The target is a polyketide cyclase/dehydrase/lipid transport protein from Actinomycetes.

Target sequence: MWTTEYTQTTDAAPEALWELLRDVNGWGAWNEGIESITVDGPVAVGATFQMKPAGEDAVSSTIVELDEKRLITDVTELGDLVIRVAHQLDPVPGGGTTVTFRIEVSGPAADNIGDEVGTAISADFPDVIAALVAAARAL

Starting binder sequence: MTEKEKREAIQFLRNIAEREFAAGGPKSLIAQIKELDEMRGLGYDDSVVKEVLKIYLALAEEARKAAQ

Here is the predicted structure of the unmutated complex.
């Protein structure tokens, strides 16, 4: 198991950030790393979505956690690796939000290459969080 | 694998990776993972698989820096 997280606190409201996170079909509008994304049906635990990263083949992911206004987590299987990404919002008393993106890499190959693969996948997370915050502010 | 066999395999696979990079650019991360899975299925030691991943990632980084 390999894991890391990135956190940013913003004065953007948690409701605005959540509107963008919950709208999985719309993630490509603010995340430049996503070429296309489509949810198979309503956003719910157990729902799958197809996502094509820029310069990559499309992947299929499953929503495994959904706590309204607080958390949406997806899991993607890539060969002998399991990639779990949590997108967490914590309201700040007095106004604003702490945004956390957390990645966990598990599966049969994780002890060998999970650190390299997880680092490569999560390298842009600070920029992705910044883009989410900017998009939330523009609502 | 002996240490000598590992070094020879890594050099051989580095040469192939560099040739493929010169011909078609860096592999995508998904393509890299797929090839590493194939290497594990062929019996390559984990240390060789990890070094090949590092080679792929270094080539991708070189391509990104060259585009800046």
């Amino acid at each position: 198991m390999w894991t890391t997280e990135y956190t940013q606190t913003t004065d953007a409201a948690p409701e605005a950030l959540w509107e963008l996170l919950r709208d999985v079909n719309g993630w490509g509008a603010w995340n430049e790393g996503i070429e296309s994304i489509t949810v198979d049906g309503p956003v719910a635990v157990g729902a799958t979505f197809q996502m094509k990263p820029a310069g990559e083949d499309a992947v299929s992911s499953t929503i495994v956690e959904l706590d309204e206004k607080r958390l949406i987590t997806d899991v993607t299987e890539l060969g002998d690796l399991v990639i779990r990404v949590a997108h967490q919002l914590d309201p700040v008393p007095g106004g604003g939000t702490t945004v956390t993106f957390r990645i966990e890499v598990s599966g049969p190959a994780a002890d060998n290459i999970g650190d390299e693969v997880g680092t490569a996948i999560s390298a842009d997370f600070p920029d992705v969080i910044a883009a989410l915050v900017a998009a939330a502010r523009a609502l | 694998m002996t240490e000598k066999e590992k070094r020879e395999a890594i050099q051989f696979l580095r040469n192939i990776a560099e040739r493929e990079f010169a011909a078609g650019g860096p592999k995508s991360l998904i393509a890299q993972i797929k090839e590493l899975d194939e290497m594990r299925g062929l019996g390559y030691d984990d240390s060789v698989v990890k070094e090949v991943l590092k080679i792929y990632l270094a080539l991708a980084e070189e391509a990104r820096k060259a585009a800046q």

Every structure and binding effect described here is a computed prediction, not a measurement.

## Design 1

Problem: How does the starting binder fare with D37A in helix 2 and K50R in helix 3?

Solution: It ranks far lower. Originally, binder D37 hydrogen-bonds to the backbone of target D80, while K50 bonds to the target's N112 backbone and pairs with its D115. The variant has no reliable modelled placement, so neither change can be singled out.

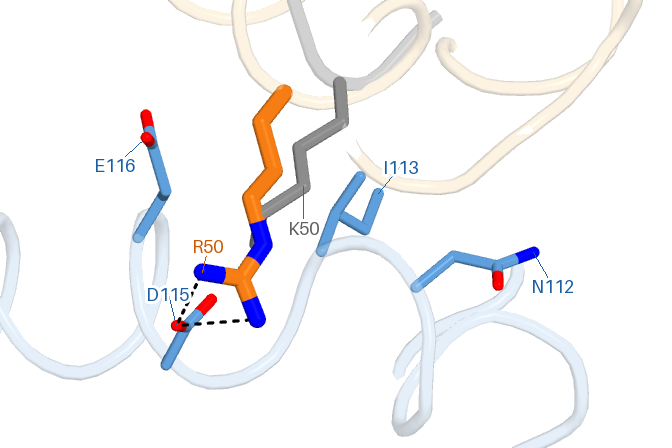
K50R near target N112, I113, D115 and E116, with the old side chain gray, the new one orange and target residues blue. Here and below, any dashes link polar atoms that lie close in one sampled model; the description keeps to bonds found in a majority of the models.

## Design 2

Problem: What do S28Q in a loop, R40K in helix 2 and D46F in helix 3 do to the start?

Solution: The calculation strongly disfavors them. Binder S28 had hydrogen-bonded to target E56, R40 had formed a salt bridge with target D80, and D46 had rested against target N112. No dependable complex emerges to show what their replacements do.

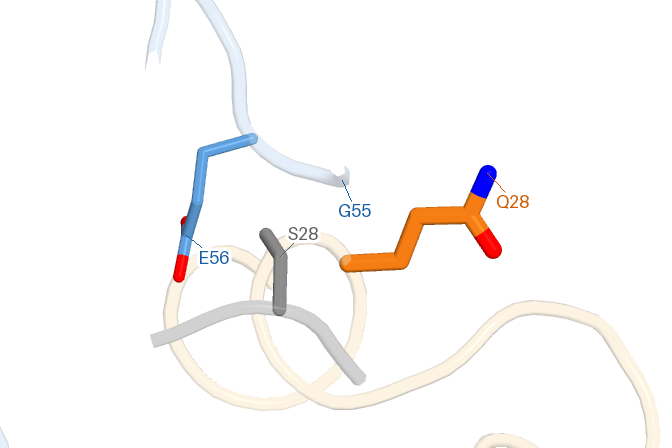
S28Q, laid onto the earlier pose, beside target G55 and E56.

## Design 3

Problem: Where do S28N, L29I and K50H place the design against the start?

Solution: Far lower. Binder L29, in helix 2, had nestled against target A120 and I121. Histidine is shorter than lysine and mostly neutral, so it may forfeit the salt bridge to target D115, though the new arrangement is too uncertain to tell.

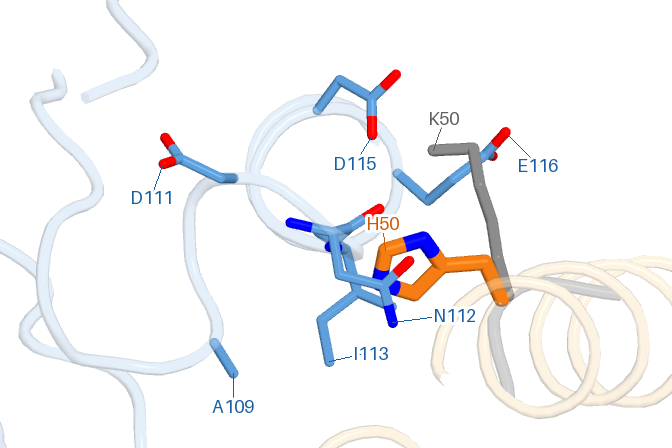
K50H, superimposed on the earlier pose, near target N112, D115 and E116.

## Design 4

Problem: The start takes K4E in helix 1, with I30V and D37A in helix 2. What follows?

Solution: The set is predicted to be very damaging. Binder K4 had no lasting target contact, whereas I30 lay against target E56, D57 and V59. The smaller valine might cover that patch less well, but no trustworthy pose is available to check.

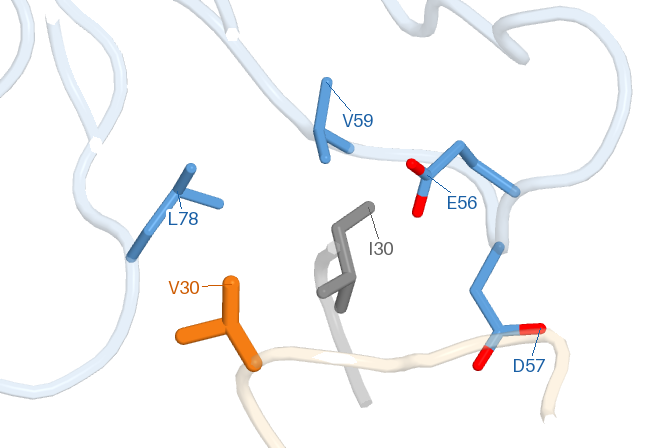
I30V, laid onto the earlier pose, with target E56, D57, V59 and L78.

## Design 5

Problem: How do K34L and D37S, both in helix 2, compare with the start?

Solution: They are strongly favored by the calculation. Serine keeps the hydrogen bond to the backbone of target D80 while removing a negative charge beside that acidic residue, probably easing repulsion. Binder L34 grazes target L78 and G79, where lysine had no stable contact. Binder I30 also gains contact with target L78, and R40 adds packing against target D80. Neither change is tested alone, and both carry forward in the new running best.

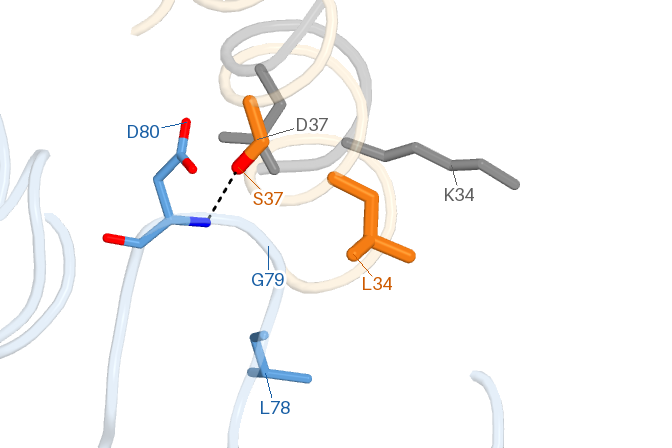
D37S and K34L beside target L78, G79 and D80.

## Design 6

Problem: What happens when the running best takes S37T and R40K?

Solution: It ranks much lower. Threonine keeps serine's contacts, but lysine loses arginine's salt bridge to target D80 and its packing with target D80, P108 and A109. Binder I30 also leaves target L78. Arginine's reach and broad charged tip may matter beyond charge alone.

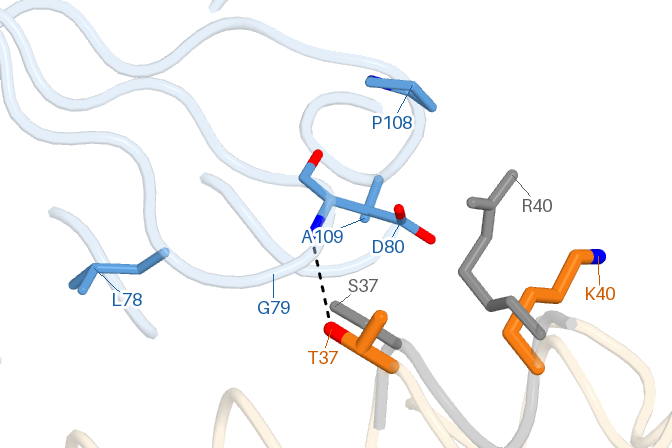
S37T and R40K with target G79, D80, P108 and A109.

## Design 7

Problem: How do L29F and I30V fare alongside A58K in helix 3?

Solution: The calculation disfavors them. Binder F29 adds contact with target V117, but V30 touches only target D57, giving up target P53, E56, V59 and L78. Binder S28 switches its hydrogen bond from target E56 to D57, and position 58 stays off the interface. The disturbance around target E56 plausibly outweighs any gain.

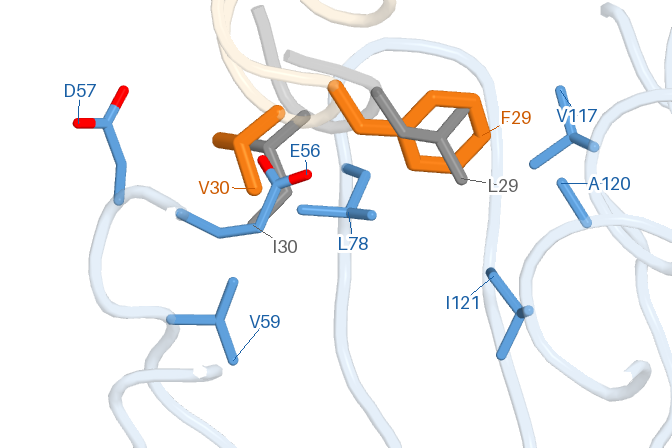
I30V and L29F among target E56, D57, V59, V117, A120 and I121.

## Design 8

Problem: What is the effect of S37A, R40M and, in helix 3, L53V?

Solution: It is predicted to be severely damaging, and the binder's position becomes uncertain. Methionine cannot reproduce arginine's salt bridge to target D80. Valine may also fall short of target I113 and E116, which leucine had reached.

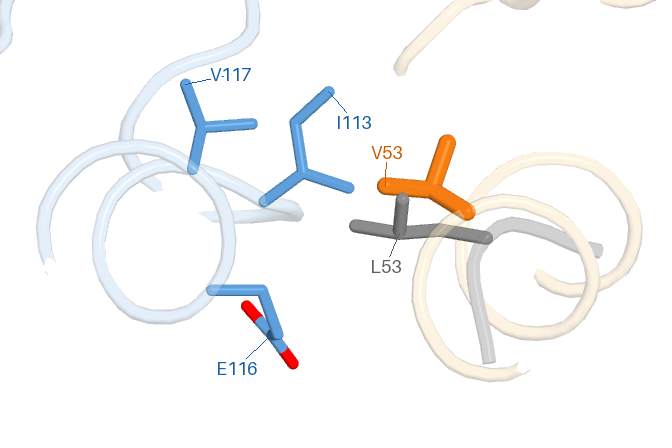
L53V near target I113, E116 and V117.

## Design 9

Problem: Where does a design with I33F, D46L and K50H rank?

Solution: Far below the running best, without a convincing bound arrangement. Binder I33, in helix 2, had fitted against target L78 and V117, where a ring might crowd. In the running best, K50 pairs with target E116, a bridge histidine is unlikely to sustain.

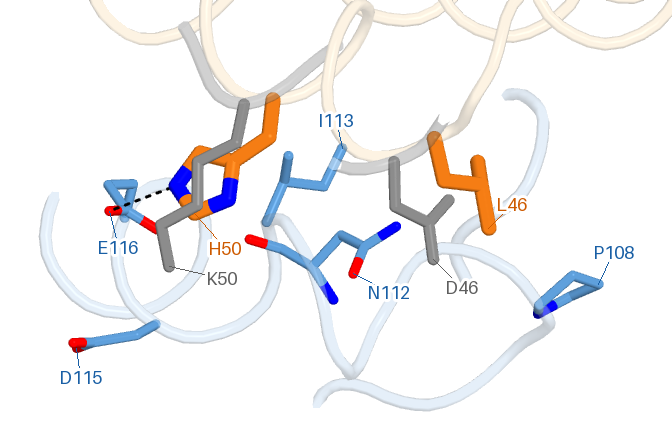
K50H and D46L beside target N112, I113, D115 and E116.

## Design 10

Problem: How does the calculation treat L29H with K50I?

Solution: It heavily disfavors the pair. A polar ring replaces the leucine facing the target's nonpolar A120 and I121, and isoleucine has no charge to offer target E116. Either could contribute, but the new contacts are unresolved.

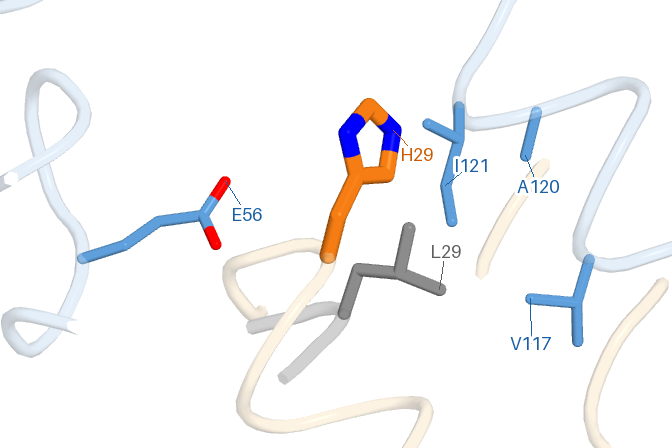
L29H with target E56, V117, A120 and I121.

## Design 11

Problem: What comes of L29N together with K54H and L57H in helix 3?

Solution: The design ranks far lower and cannot be placed reliably. Binder L57 had leaned on target E116, which K54 only brushed. Asparagine seems a poor match for the target's hydrophobic A120 and I121, although its share is not isolated.

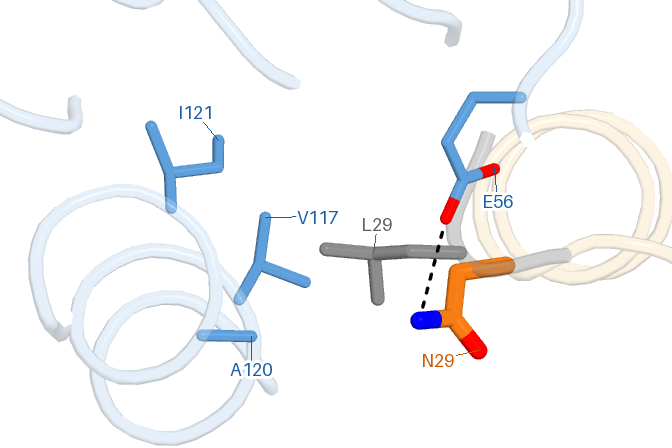
L29N near target E56, V117, A120 and I121.

## Design 12

Problem: Do L29K and L34N move the ranking?

Solution: Yes, the design ranks lower. Binder K29 retains the backbone hydrogen bond to target E56 and contact with A120, but loses target I121. N34 skims target G79 alone, I30 leaves target L78, and S37 trades its bond to the target's D80 backbone for another to that residue. Reduced hydrophobic contact is a likely cost.

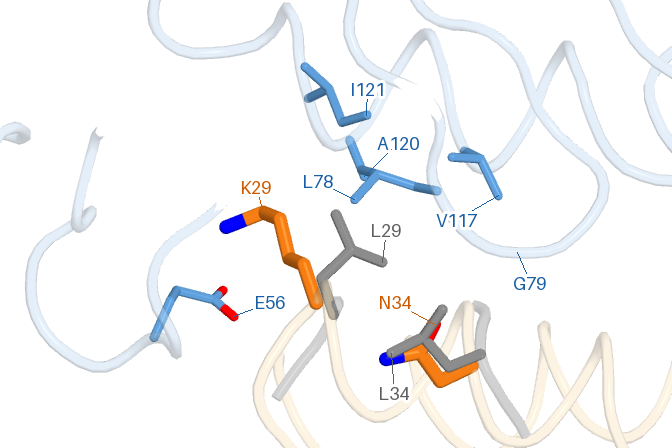
L29K and L34N with target E56, L78, G79, A120 and I121.

## Design 13

Problem: How does the running best respond to I30L, L34R and L53S?

Solution: These are predicted to be highly damaging. Binder L30 exchanges target P53 for D57, and R34 shifts its faint contact from target L78 and G79 to D57. S53 keeps target I113 but loses E116, while S37 loses packing against target D80. Thinner packing may explain part of the drop.

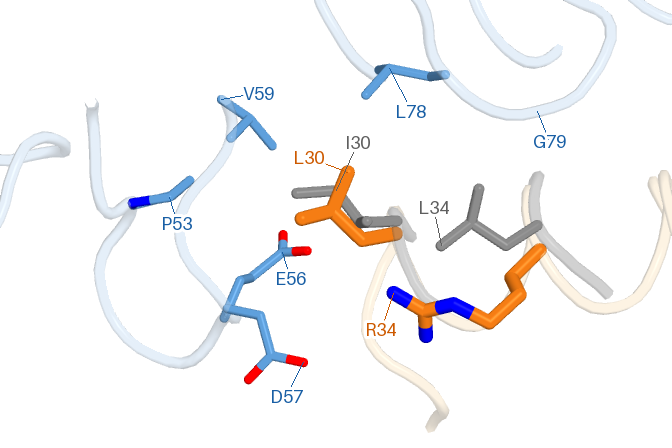
I30L and L34R among target P53, E56, D57, V59 and L78.

## Design 14

Problem: What is predicted for L34P, S37T and D46E?

Solution: A much lower rank. Binder E46 preserves the contacts with target N112, but P34 loses target L78 and T37 loses target G79. Elsewhere, L29 leaves target A120, R40 loses packing with target D80, and K50 its bond to target N112. Proline may distort helix 2, spreading the losses.

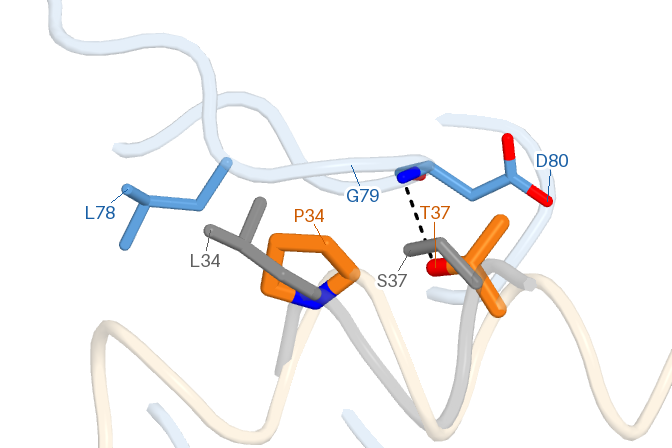
S37T and L34P beside target L78, G79 and D80.

## Design 15

Problem: How does L29A fare when paired with K50I?

Solution: The pair is sharply disfavored by the calculation, which settles on no clear pose. Alanine offers target A120 and I121 less surface than leucine, and isoleucine cannot form lysine's salt bridge, so both sites probably suffer.

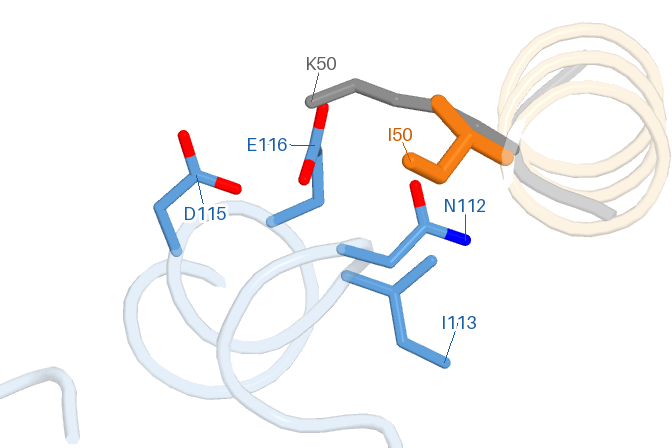
K50I, overlaid on the earlier pose, near target N112, I113, D115 and E116.

## Design 16

Problem: Where do I30V, S37D and K50R leave the design?

Solution: Below the running best. Binder R50 bridges to target D115 and E116 but loses I113. V30 gives up target P53 and L78, and S28 its hydrogen bond to target E56. Aspartate again sits near target D80, so repulsion and lost packing plausibly outweigh the added bridge.

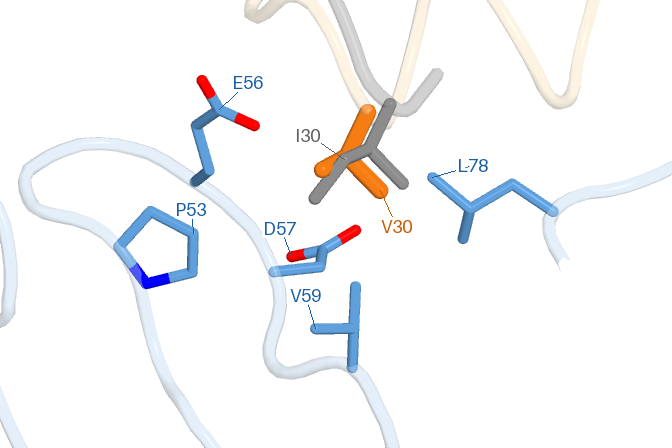
I30V with target P53, E56, D57, V59 and L78.

## Design 17

Problem: What do the neighboring changes S28K and L29W do?

Solution: They are predicted to be very damaging. Lysine may not reproduce serine's hydrogen bond to target E56, and tryptophan may be too bulky beside target A120 and I121. With no credible complex, both explanations remain tentative.

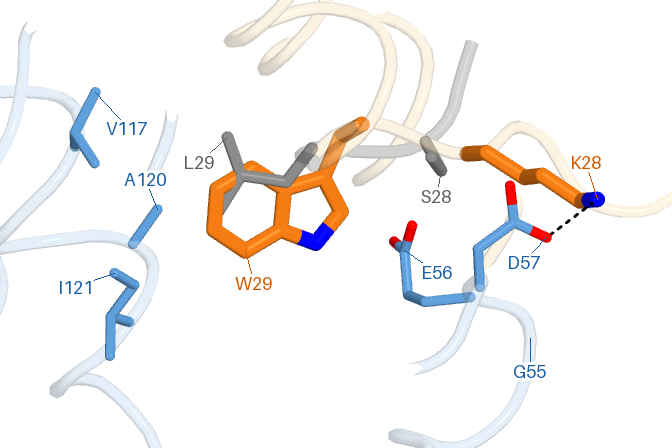
L29W and S28K near target E56, V117, A120 and I121.

## Design 18

Problem: How do I33L, S37R and K50H rank together?

Solution: Far lower, with the binding geometry undetermined. Arginine could complement target D80 in charge, yet may not fit where serine bonded to its backbone. Leucine reshapes the side chain facing target L78 and V117, and histidine again risks the bridge to target E116.

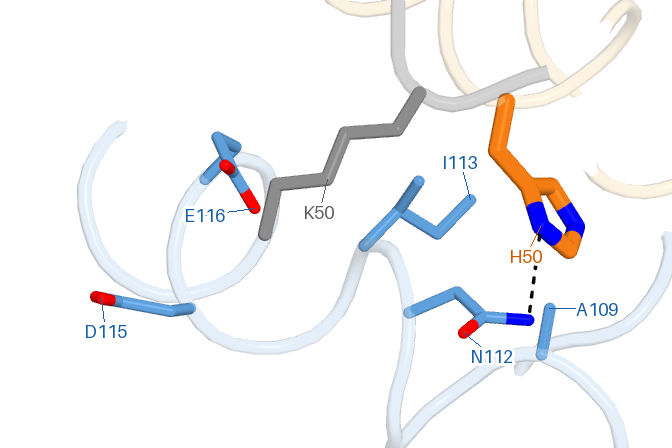
K50H beside target N112, I113, D115 and E116.

## Design 19

Problem: What results from L13Y in helix 1, G25R in a loop and L29F?

Solution: The combination is predicted to be advantageous and becomes the running best. Binder F29 keeps leucine's backbone bond to target E56 and contacts with A120 and I121, and adds target V117. Unlike design 7, this one retains I30, though it leaves target L78. Broader hydrophobic coverage is a plausible cause. Positions 13 and 25 make no persistent target contact before or after, but indirect contributions cannot be excluded.

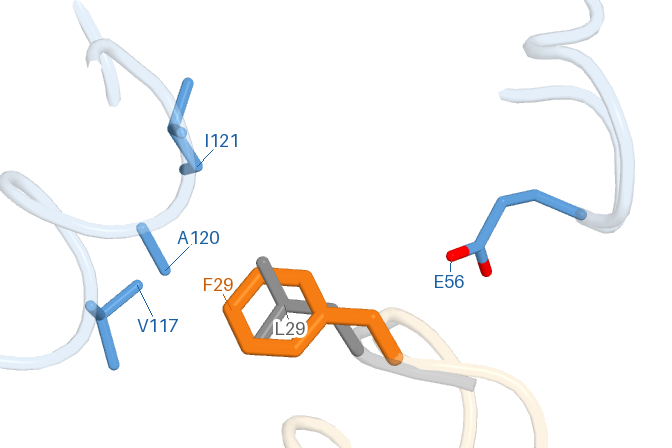
L29F with target E56, V117, A120 and I121.

## What the target wants

Design 19 is the overall best. It carries L13Y, G25R, L29F, K34L and D37S, ranks far higher than the start, and has a confidently predicted interface.

Final sequence: MTEKEKREAIQFYRNIAEREFAAGRPKSFIAQILELSEMRGLGYDDSVVKEVLKIYLALAEEARKAAQ

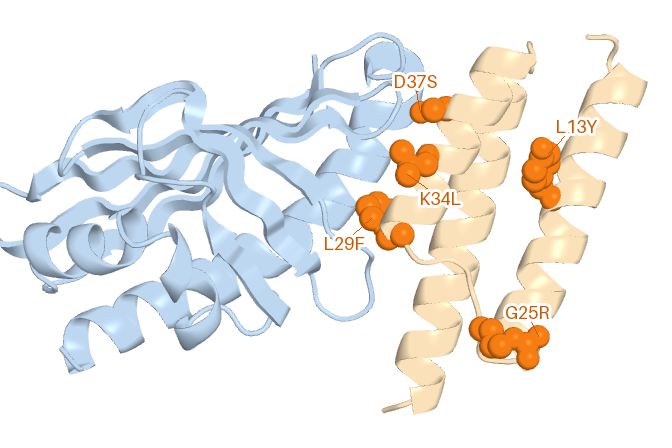
The final complex, with the target pale blue, the binder pale orange and side chains that differ from the start as orange spheres.

The predictions favor a hydrophobic face on binder helix 2: phenylalanine at 29 against target V117, A120 and I121, isoleucine at 30 and 33, and leucine at 34. Target E56 is held by hydrogen bonds from binder S28 and the backbone at 29 and 30. Beside target D80, they favor a small, neutral serine at 37 and a salt-bridging arginine at 40. On helix 3, binder D46 meets target N112, a positive K50 pairs with target D115 and E116, and leucines at 53 and 57 cover the target's I113 and E116 surface.

The predictions disfavor designs with an acid at 37, a replacement for R40, an uncharged residue at 50, smaller side chains at 30 or 53, proline in helix 2, or a small, polar or very large residue at 29. Because every design combines changes, these preferences for individual positions remain inferences.